Q: The target is a HEPN domain-containing protein from Chitinophaga silvatica: MSCLKIKSEINFNAARHLQMKYYYPSVVHCAYYSCIQLMRHVLIFNIGLSDRQMEEDRKEYYPSLGVHQYLIERLTLELQNGDCDWKKFHNEIEELRKLRTRSDYQDKVISENNSQRSIILCYSIINCLKTFFIQDSVKSI

The starting design is an 83-residue minibinder: SEAARERRRLIPLQLFLLSELTGLLKRANGIPLAGDDPKNRIDPDTPAGKMQDAFRDELYGTSNQDEARAVYAKYLVKFAASQ

Co-folded model of the target and the binder:
């Protein structure tokens, strides 16, 4: 198991525990980065793109896309090539990214409902990525 | 074969075309091009954000490079009409 996948699991568990402590902006932060870490894991280990290649391609061919936007769009297109609900994935990760922008950068309150929503989105996104890209060889048998 | 090579190029083309229209929308709305700053994100609740979202949805539904380019050409016309 890669360090990215392990850190993703840690961040998801941390988000759930922080919810119980009323630390709502931190819940959103951890939920978002749990998703980012698993998305990077998928691109590197399941799709087979190197970090260097992705950054060079982004700078040269996709300069209007930021690093996180590139990850989102690149994985969305991989889901589109598979038989998967890529629109649901894209909508959910974009909503979570919007919540993270609010929690990390904006002078605005993060409510209990915002926090709970971020956990729900995180769980849905992680399950999508695990189901479609990360298959246990025991399950494949 | 050339057909197999063209299919292999669909994802890079779709990403490129998304970046190109995104850049046009950013420039038209006074938004700096570099996307890593949250302030440089196109607000999805604006006309520009709605056009970006509609374009992505249609673009990602294409099955080959000719379809992807046709969707882009259509949205260039929509972009020009919105100016």

Where do they meet?

A: The binder's first helix lies against target Tyr62, Glu73, Arg74 and Leu77 and hydrogen-bonds to the target loop at Ser64. A binder loop reaches target Arg58, Val67, Glu94, Lys98 and Tyr105, while the second helix meets target Trp86 and His90. All structures and binding effects here are computed rather than measured, and may be mistaken.

Q: With the starting design as the current lead, is the Asp36Lys candidate predicted to bind less well?

A: Yes, far weaker binding is predicted. Asp36, in the binder loop, forms a salt bridge with target Arg58 and a hydrogen bond to the backbone of target Val67. With lysine, no reliable binding arrangement emerges, perhaps because it brings positive charge near that arginine and its side chain cannot accept a hydrogen bond.

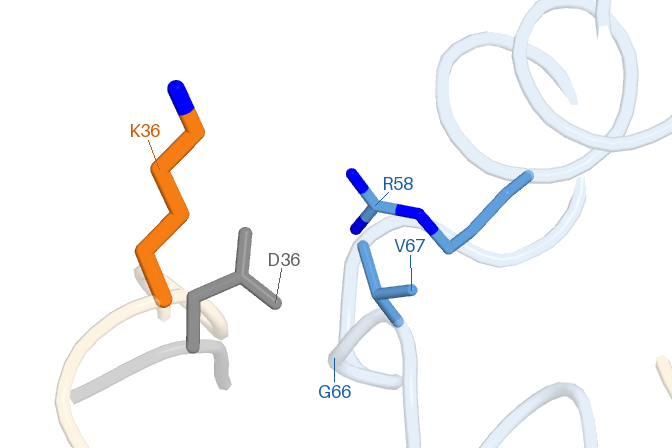
Asp36Lys overlaid on the earlier pose near target Arg58, Gly66 and Val67, with the old side chain gray, the new one orange and target residues blue. Only one of the repeated predictions is pictured each time, with dashes for its possible hydrogen bonds; only those that persist from model to model count as bonds in the text.

Q: Claim: Leu18Phe is predicted to make a better binder than the current lead. Agree or disagree?

A: Disagree; predicted binding is about equal. In the first helix, Leu18 rests against target Glu73, and the larger ring also reaches target Leu65. Its neighbors gain packing too, but a hydrogen bond and two salt bridges disappear elsewhere, possibly canceling the benefit. The lead is unchanged.

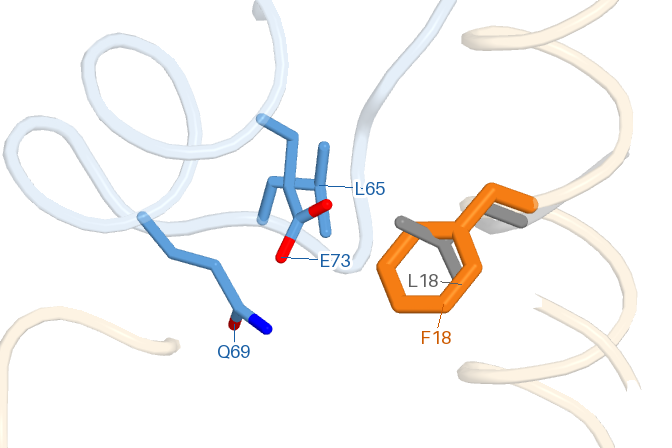
Leu18Phe beside target Leu65, Gln69 and Glu73.

Q: Would Leu18Glu with Ala34Tyr be worth keeping?

A: No, predicted binding declines sharply. Leu18 touches target Glu73, while binder loop residue Ala34 only grazes target Pro63. The candidate has no dependable placement. Two neighboring glutamates could repel, though the bulky tyrosine may also contribute.

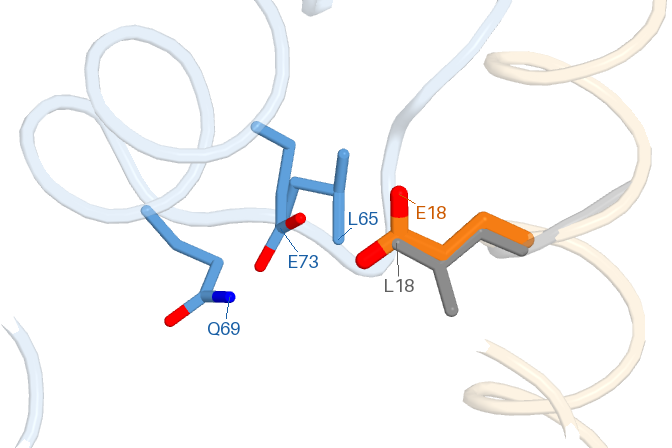
Leu18Glu overlaid on the earlier pose near target Leu65, Gln69 and Glu73.

Q: Is Leu15Ile with Pro38Ser expected to bind less well than the current lead?

A: No, comparable binding is expected. Leu15 nestles among target Tyr62, Glu73, Arg74 and Leu77; isoleucine, similarly hydrophobic, trades Glu73 for target Tyr70. In the binder loop, serine keeps proline's contact with target Tyr105 and adds Thr101. Binder Asp36 loses both its polar links, while Asp37 gains a hydrogen bond to the backbone of target His68. Neither substitution is kept.

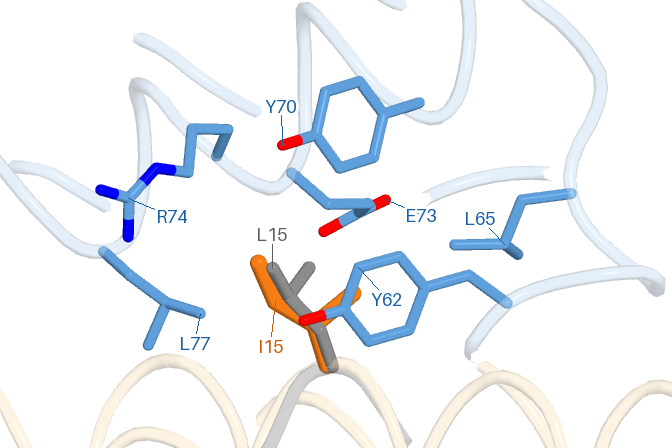
Leu15Ile among target Tyr62, Tyr70, Glu73, Arg74 and Leu77.

Q: Claim: Leu15Pro with Phe16Val improves on the current lead. Agree?

A: Disagree; it is predicted to bind far worse. Both original residues lean on target Tyr62, and the candidate finds no convincing fit. Proline lacks the backbone hydrogen a helix needs and valine is a poor helix former, so the pair may distort the first helix as well as shrink its contact surface.

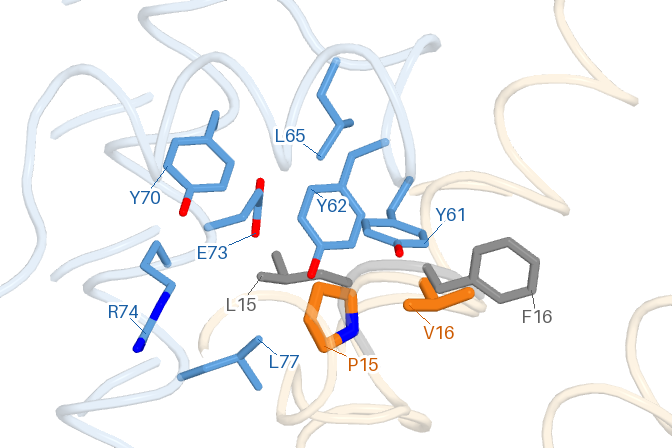
Leu15Pro and Phe16Val overlaid on the earlier pose near target Tyr61, Tyr62, Arg74 and Leu77.

Q: If Pro38Ala were adopted, would it be worth keeping?

A: No, modelled binding falls steeply. Pro38 sits against target Tyr105, and with alanine the binder's position becomes uncertain. Lost loop rigidity is a tempting explanation, but serine is tolerated here alongside Leu15Ile, so the result remains unexplained.

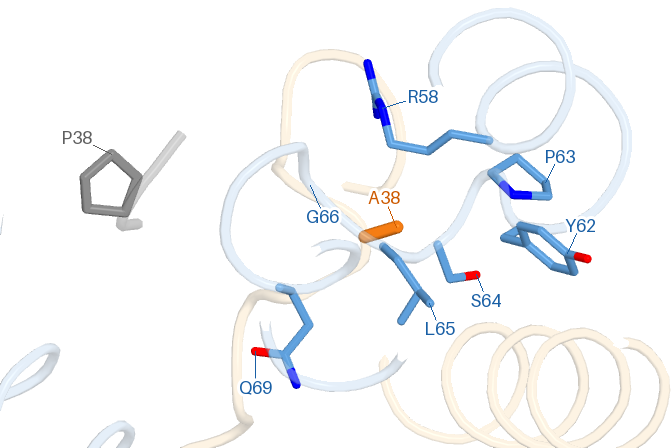
Pro38Ala overlaid on the earlier pose, with target Arg58, Tyr62, Ser64 and Gln69.

Q: Is Phe16Leu expected to weaken binding?

A: Yes, weaker binding is expected. Either side chain touches target Tyr62 from the first helix. Binder Gly23 loses its hydrogen bond to target Ser64, while new ones form to target Tyr62 and Gly66. Leucine may cover the tyrosine ring less well, though the contacts give no clear cause.

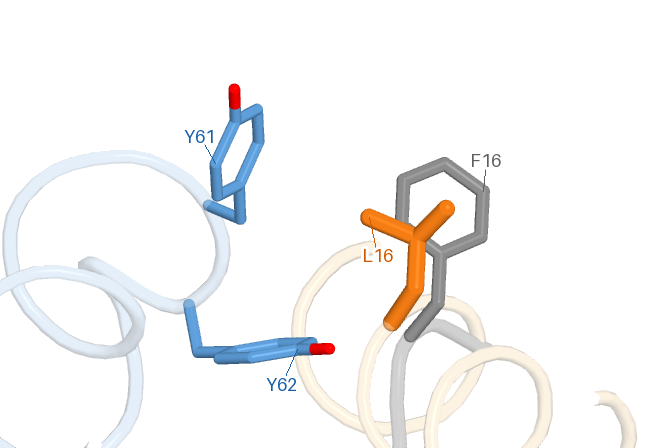
Phe16Leu beside target Tyr61 and Tyr62.

Q: Claim: the Leu33Pro candidate is predicted to be the better binder. Agree or disagree?

A: Disagree; computed binding is much worse. Leu33 lies against target Ser64, and with proline no well-defined complex appears. Proline restricts the backbone and may bend the binder loop away from a suitable shape.

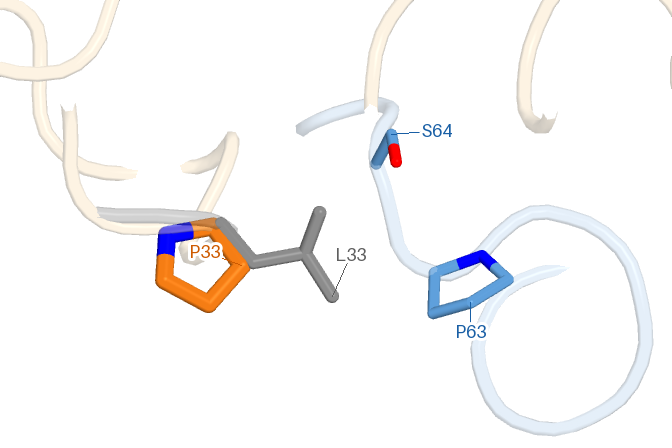
Leu33Pro overlaid on the earlier pose near target Pro63 and Ser64.

Q: Would Thr22Gly with Arg56Phe be worth adopting?

A: No, predicted binding drops greatly. Thr22 in the first helix meets target Ser64, and Arg56 in the second meets target His90. The candidate cannot be placed reliably. Glycine may loosen its helix, and phenylalanine removes a positive charge near target Glu73; either could be responsible.

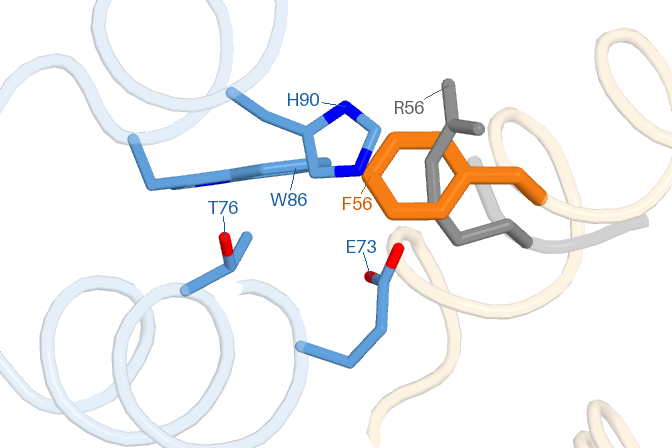
Arg56Phe near target Glu73, Thr76, Trp86 and His90.

Q: Is weaker binding predicted for Ile11Trp with Ser19Trp?

A: Yes, much weaker binding is predicted. Ile11 contacts target Arg74 and Leu77, while Ser19 tucks against target Tyr62 and hydrogen-bonds with Ser64. The candidate has no clear docking position, plausibly because two large rings crowd this closely fitted face of the first helix.

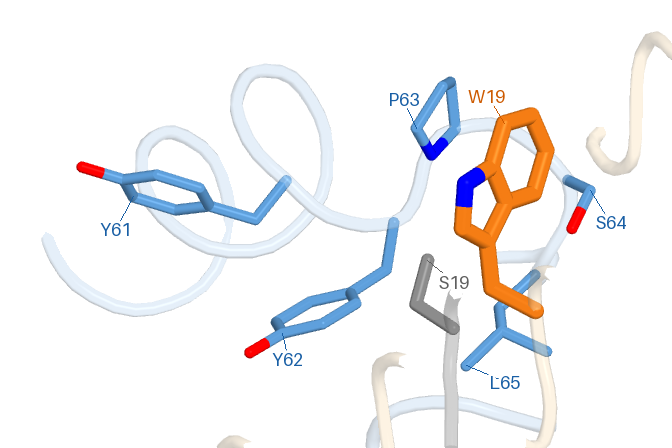
Ser19Trp beside target Tyr62, Pro63, Ser64 and Leu65.

Q: Claim: Leu15His with Gly61Ser beats the current lead. Agree?

A: Disagree; it is modelled to bind far worse. Leu15 is surrounded by target side chains, including Tyr62 and Leu77, whereas Gly61 in the binder's second helix has no lasting partner. No trustworthy arrangement remains. Burying a polar histidine seems the likelier cause, but the two effects are not separated.

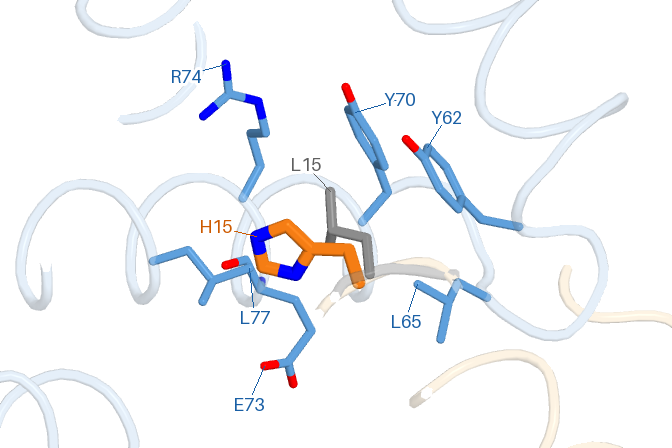
Leu15His overlaid on the earlier pose among target Tyr62, Glu73, Arg74 and Leu77.

Q: Is Leu15Ala with Leu18Ile worth keeping for binding?

A: No, a large decline is predicted. Both leucines touch target Glu73, and the candidate lacks a settled fit. Alanine probably leaves a gap between target Tyr62 and Leu77, while isoleucine's branch near the backbone may alter the adjoining packing.

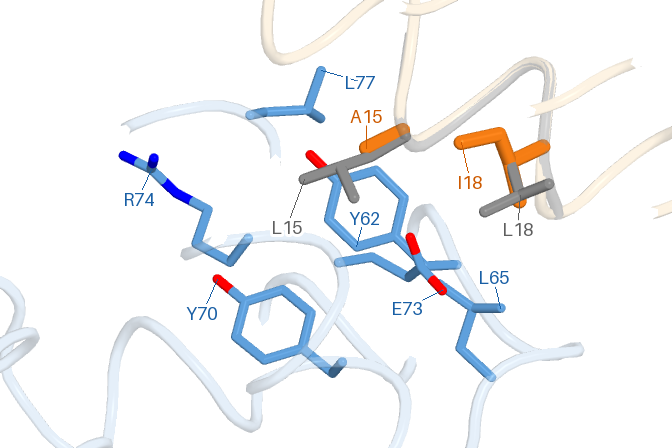
Leu15Ala and Leu18Ile overlaid on the earlier pose near target Tyr62, Leu65, Glu73 and Leu77.

Q: Is Gly23His expected to bind less well than the current lead?

A: Yes, weaker binding is predicted. This first-helix position hydrogen-bonds to target Ser64 through its backbone, and histidine preserves that bond. Binder Arg7 gains a hydrogen bond to target Leu77, while binder Tyr60 loses packing against target Glu73. The added bulk may shift the binder, though these contacts don't settle it.

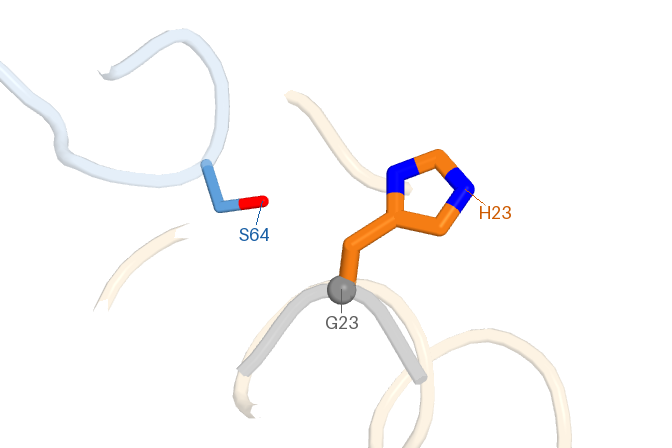
Gly23His beside target Ser64.

Q: Claim: Arg56Gly is predicted to give a better binder. Agree or disagree?

A: Disagree; predicted binding is far poorer. Arg56 rests on target His90, and with glycine the complex is poorly defined. Removing the side chain sacrifices both packing and charge, and may also destabilize the second helix.

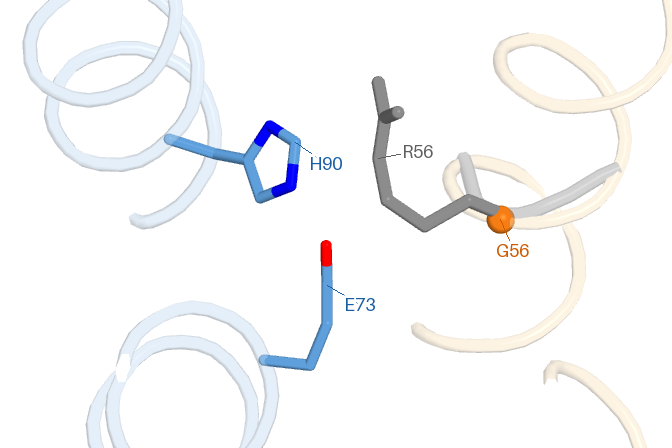
Arg56Gly overlaid on the earlier pose near target Glu73 and His90.

Q: If Phe16Arg were adopted, would it be worth keeping?

A: Yes, predicted binding improves greatly, and this candidate becomes the current lead. Arginine keeps the contact with target Tyr62. Its flat, charged tip can lie against an aromatic ring, which might explain an advantage over both phenylalanine and leucine. Elsewhere, binder Arg8 gains a salt bridge to target Glu78, and the binder loop adds packing against target Val67 and Thr101. Binder Asp36 loses its bridge to target Arg58, so that link appears dispensable.

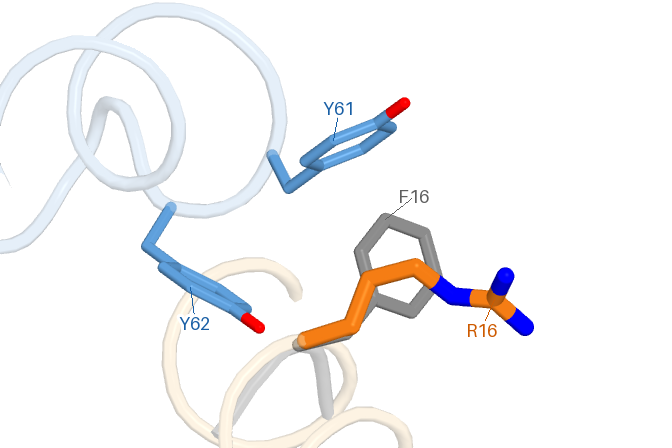
Phe16Arg beside target Tyr61 and Tyr62.

Q: Would Arg8Glu with Thr22Ala be expected to bind less well than this lead?

A: Yes, far weaker binding is predicted. Arg8, early in the first helix, pairs with target Glu78; glutamate finds no stable partner and may be repelled. Alanine only brushes target Ser64, where threonine fits closely, and binder Gly23 loses its hydrogen bond to that serine. Either substitution could account for the decline.

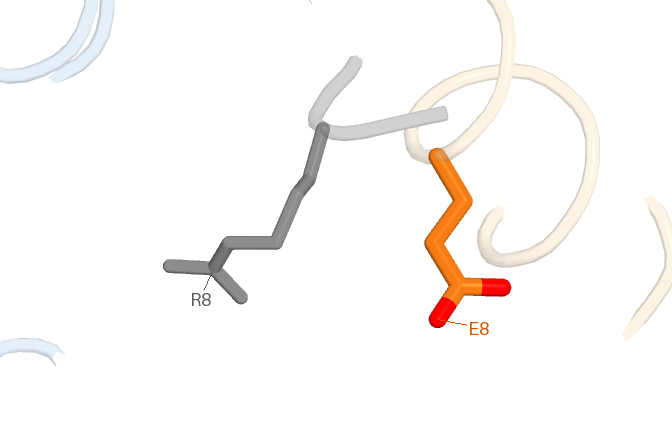
Arg8Glu with the old binder overlaid on the new pose and no target residue near enough to draw.

Q: Claim: Leu18Phe with Ala34Gly is expected to bind better than the current lead. Agree?

A: Agree, it is predicted to bind better, and both substitutions join the lead. Phe18 keeps target Glu73 and adds Leu65. Ala34 has no consistent contact, whereas the Gly34 backbone hydrogen-bonds to target Arg58, perhaps because glycine lets the loop turn more freely. Binder Leu15 also reaches target Tyr70, though binder Asp45 loses its bridge to target Lys98. Leu18Phe alone makes little difference in the starting design, which hints at a role for glycine, but that comparison lacks Arg16, so the credit stays with the pair.

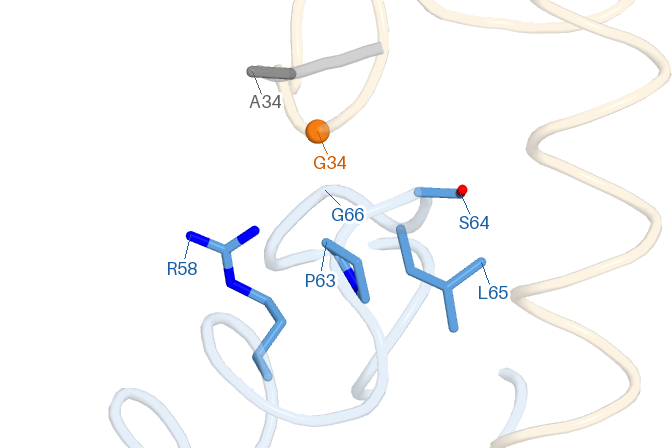
Ala34Gly near target Arg58, Pro63, Ser64 and Gly66.

Q: Would Arg8Lys with Asp45Met be worth keeping?

A: Not especially; predicted binding barely changes, and the lead stands. Lysine preserves the salt bridge to target Glu78 and the backbone hydrogen bond to target Asn81, suggesting that either positive side chain serves. In the binder loop, Asp45 only skims target Lys98, and methionine makes no regular contact.

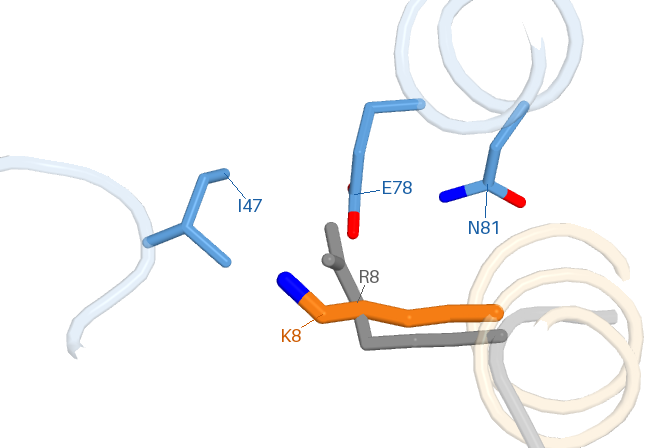
Arg8Lys near target Ile47, Glu78 and Asn81.

Q: Is Arg8His with Gly34Tyr predicted to bind less well?

A: Yes, weaker binding is expected. Histidine, usually uncharged, keeps contact with target Asn81 but offers target Glu78 a hydrogen bond in place of a salt bridge. Tyrosine loses glycine's backbone bond to target Arg58. Both losses may matter, despite the return of the bridge from binder Asp45 to target Lys98.

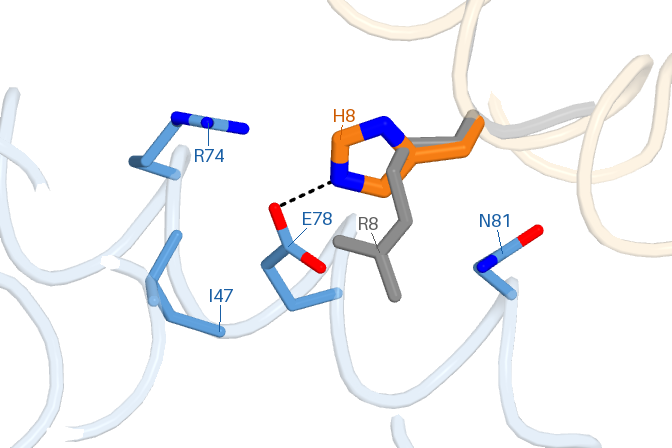
Arg8His near target Ile47, Arg74, Glu78 and Asn81.

Q: Which design comes out best overall?

A: The one carrying Phe16Arg, Leu18Phe and Ala34Gly, predicted to bind far better than the start: SEAARERRRLIPLQLRLFSELTGLLKRANGIPLGGDDPKNRIDPDTPAGKMQDAFRDELYGTSNQDEARAVYAKYLVKFAASQ

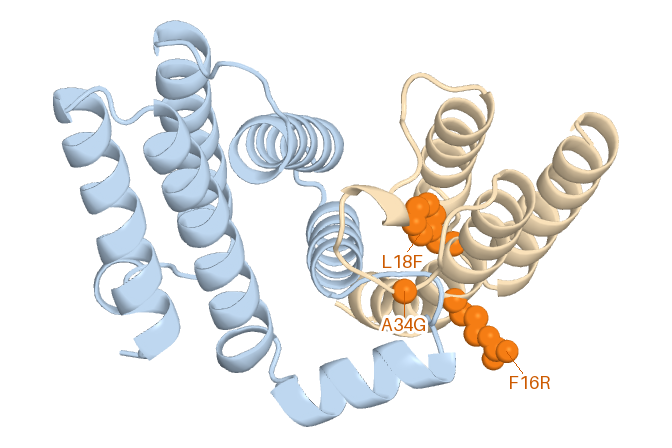
The final complex, with the target pale blue, the binder pale orange and side chains that differ from the start as orange spheres.

Q: What does this target want from a binder?

A: The predictions favor a first helix with a hydrophobic face: Ile11, a leucine-sized residue at 15, and leucine or phenylalanine at 18, set against target Tyr62, Leu65, Glu73, Arg74 and Leu77. They favor arginine at binder position 16 beside target Tyr62, the clearest single gain, and a positive charge at 8 facing target Glu78. Small binder residues, Ser19, Thr22 and Gly23, fit around target Ser64.

In the binder loop, the preferred design has Leu33, a flexible Gly34, Asp36 bonding to the target backbone at Val67 and His68, and Pro38 against target Tyr105. From the second helix, Arg56 and Tyr60 both engage target Glu73.

The predictions disfavor leucine at binder position 16, histidine at 23, proline at 33, lysine at 36, alanine at 38 and glycine at 56. Less certainly, since these come in pairs, they also disfavor tiny, polar or helix-breaking residues at 15, negative charge at 8 or 18, and bulky rings at 11, 19 or 34.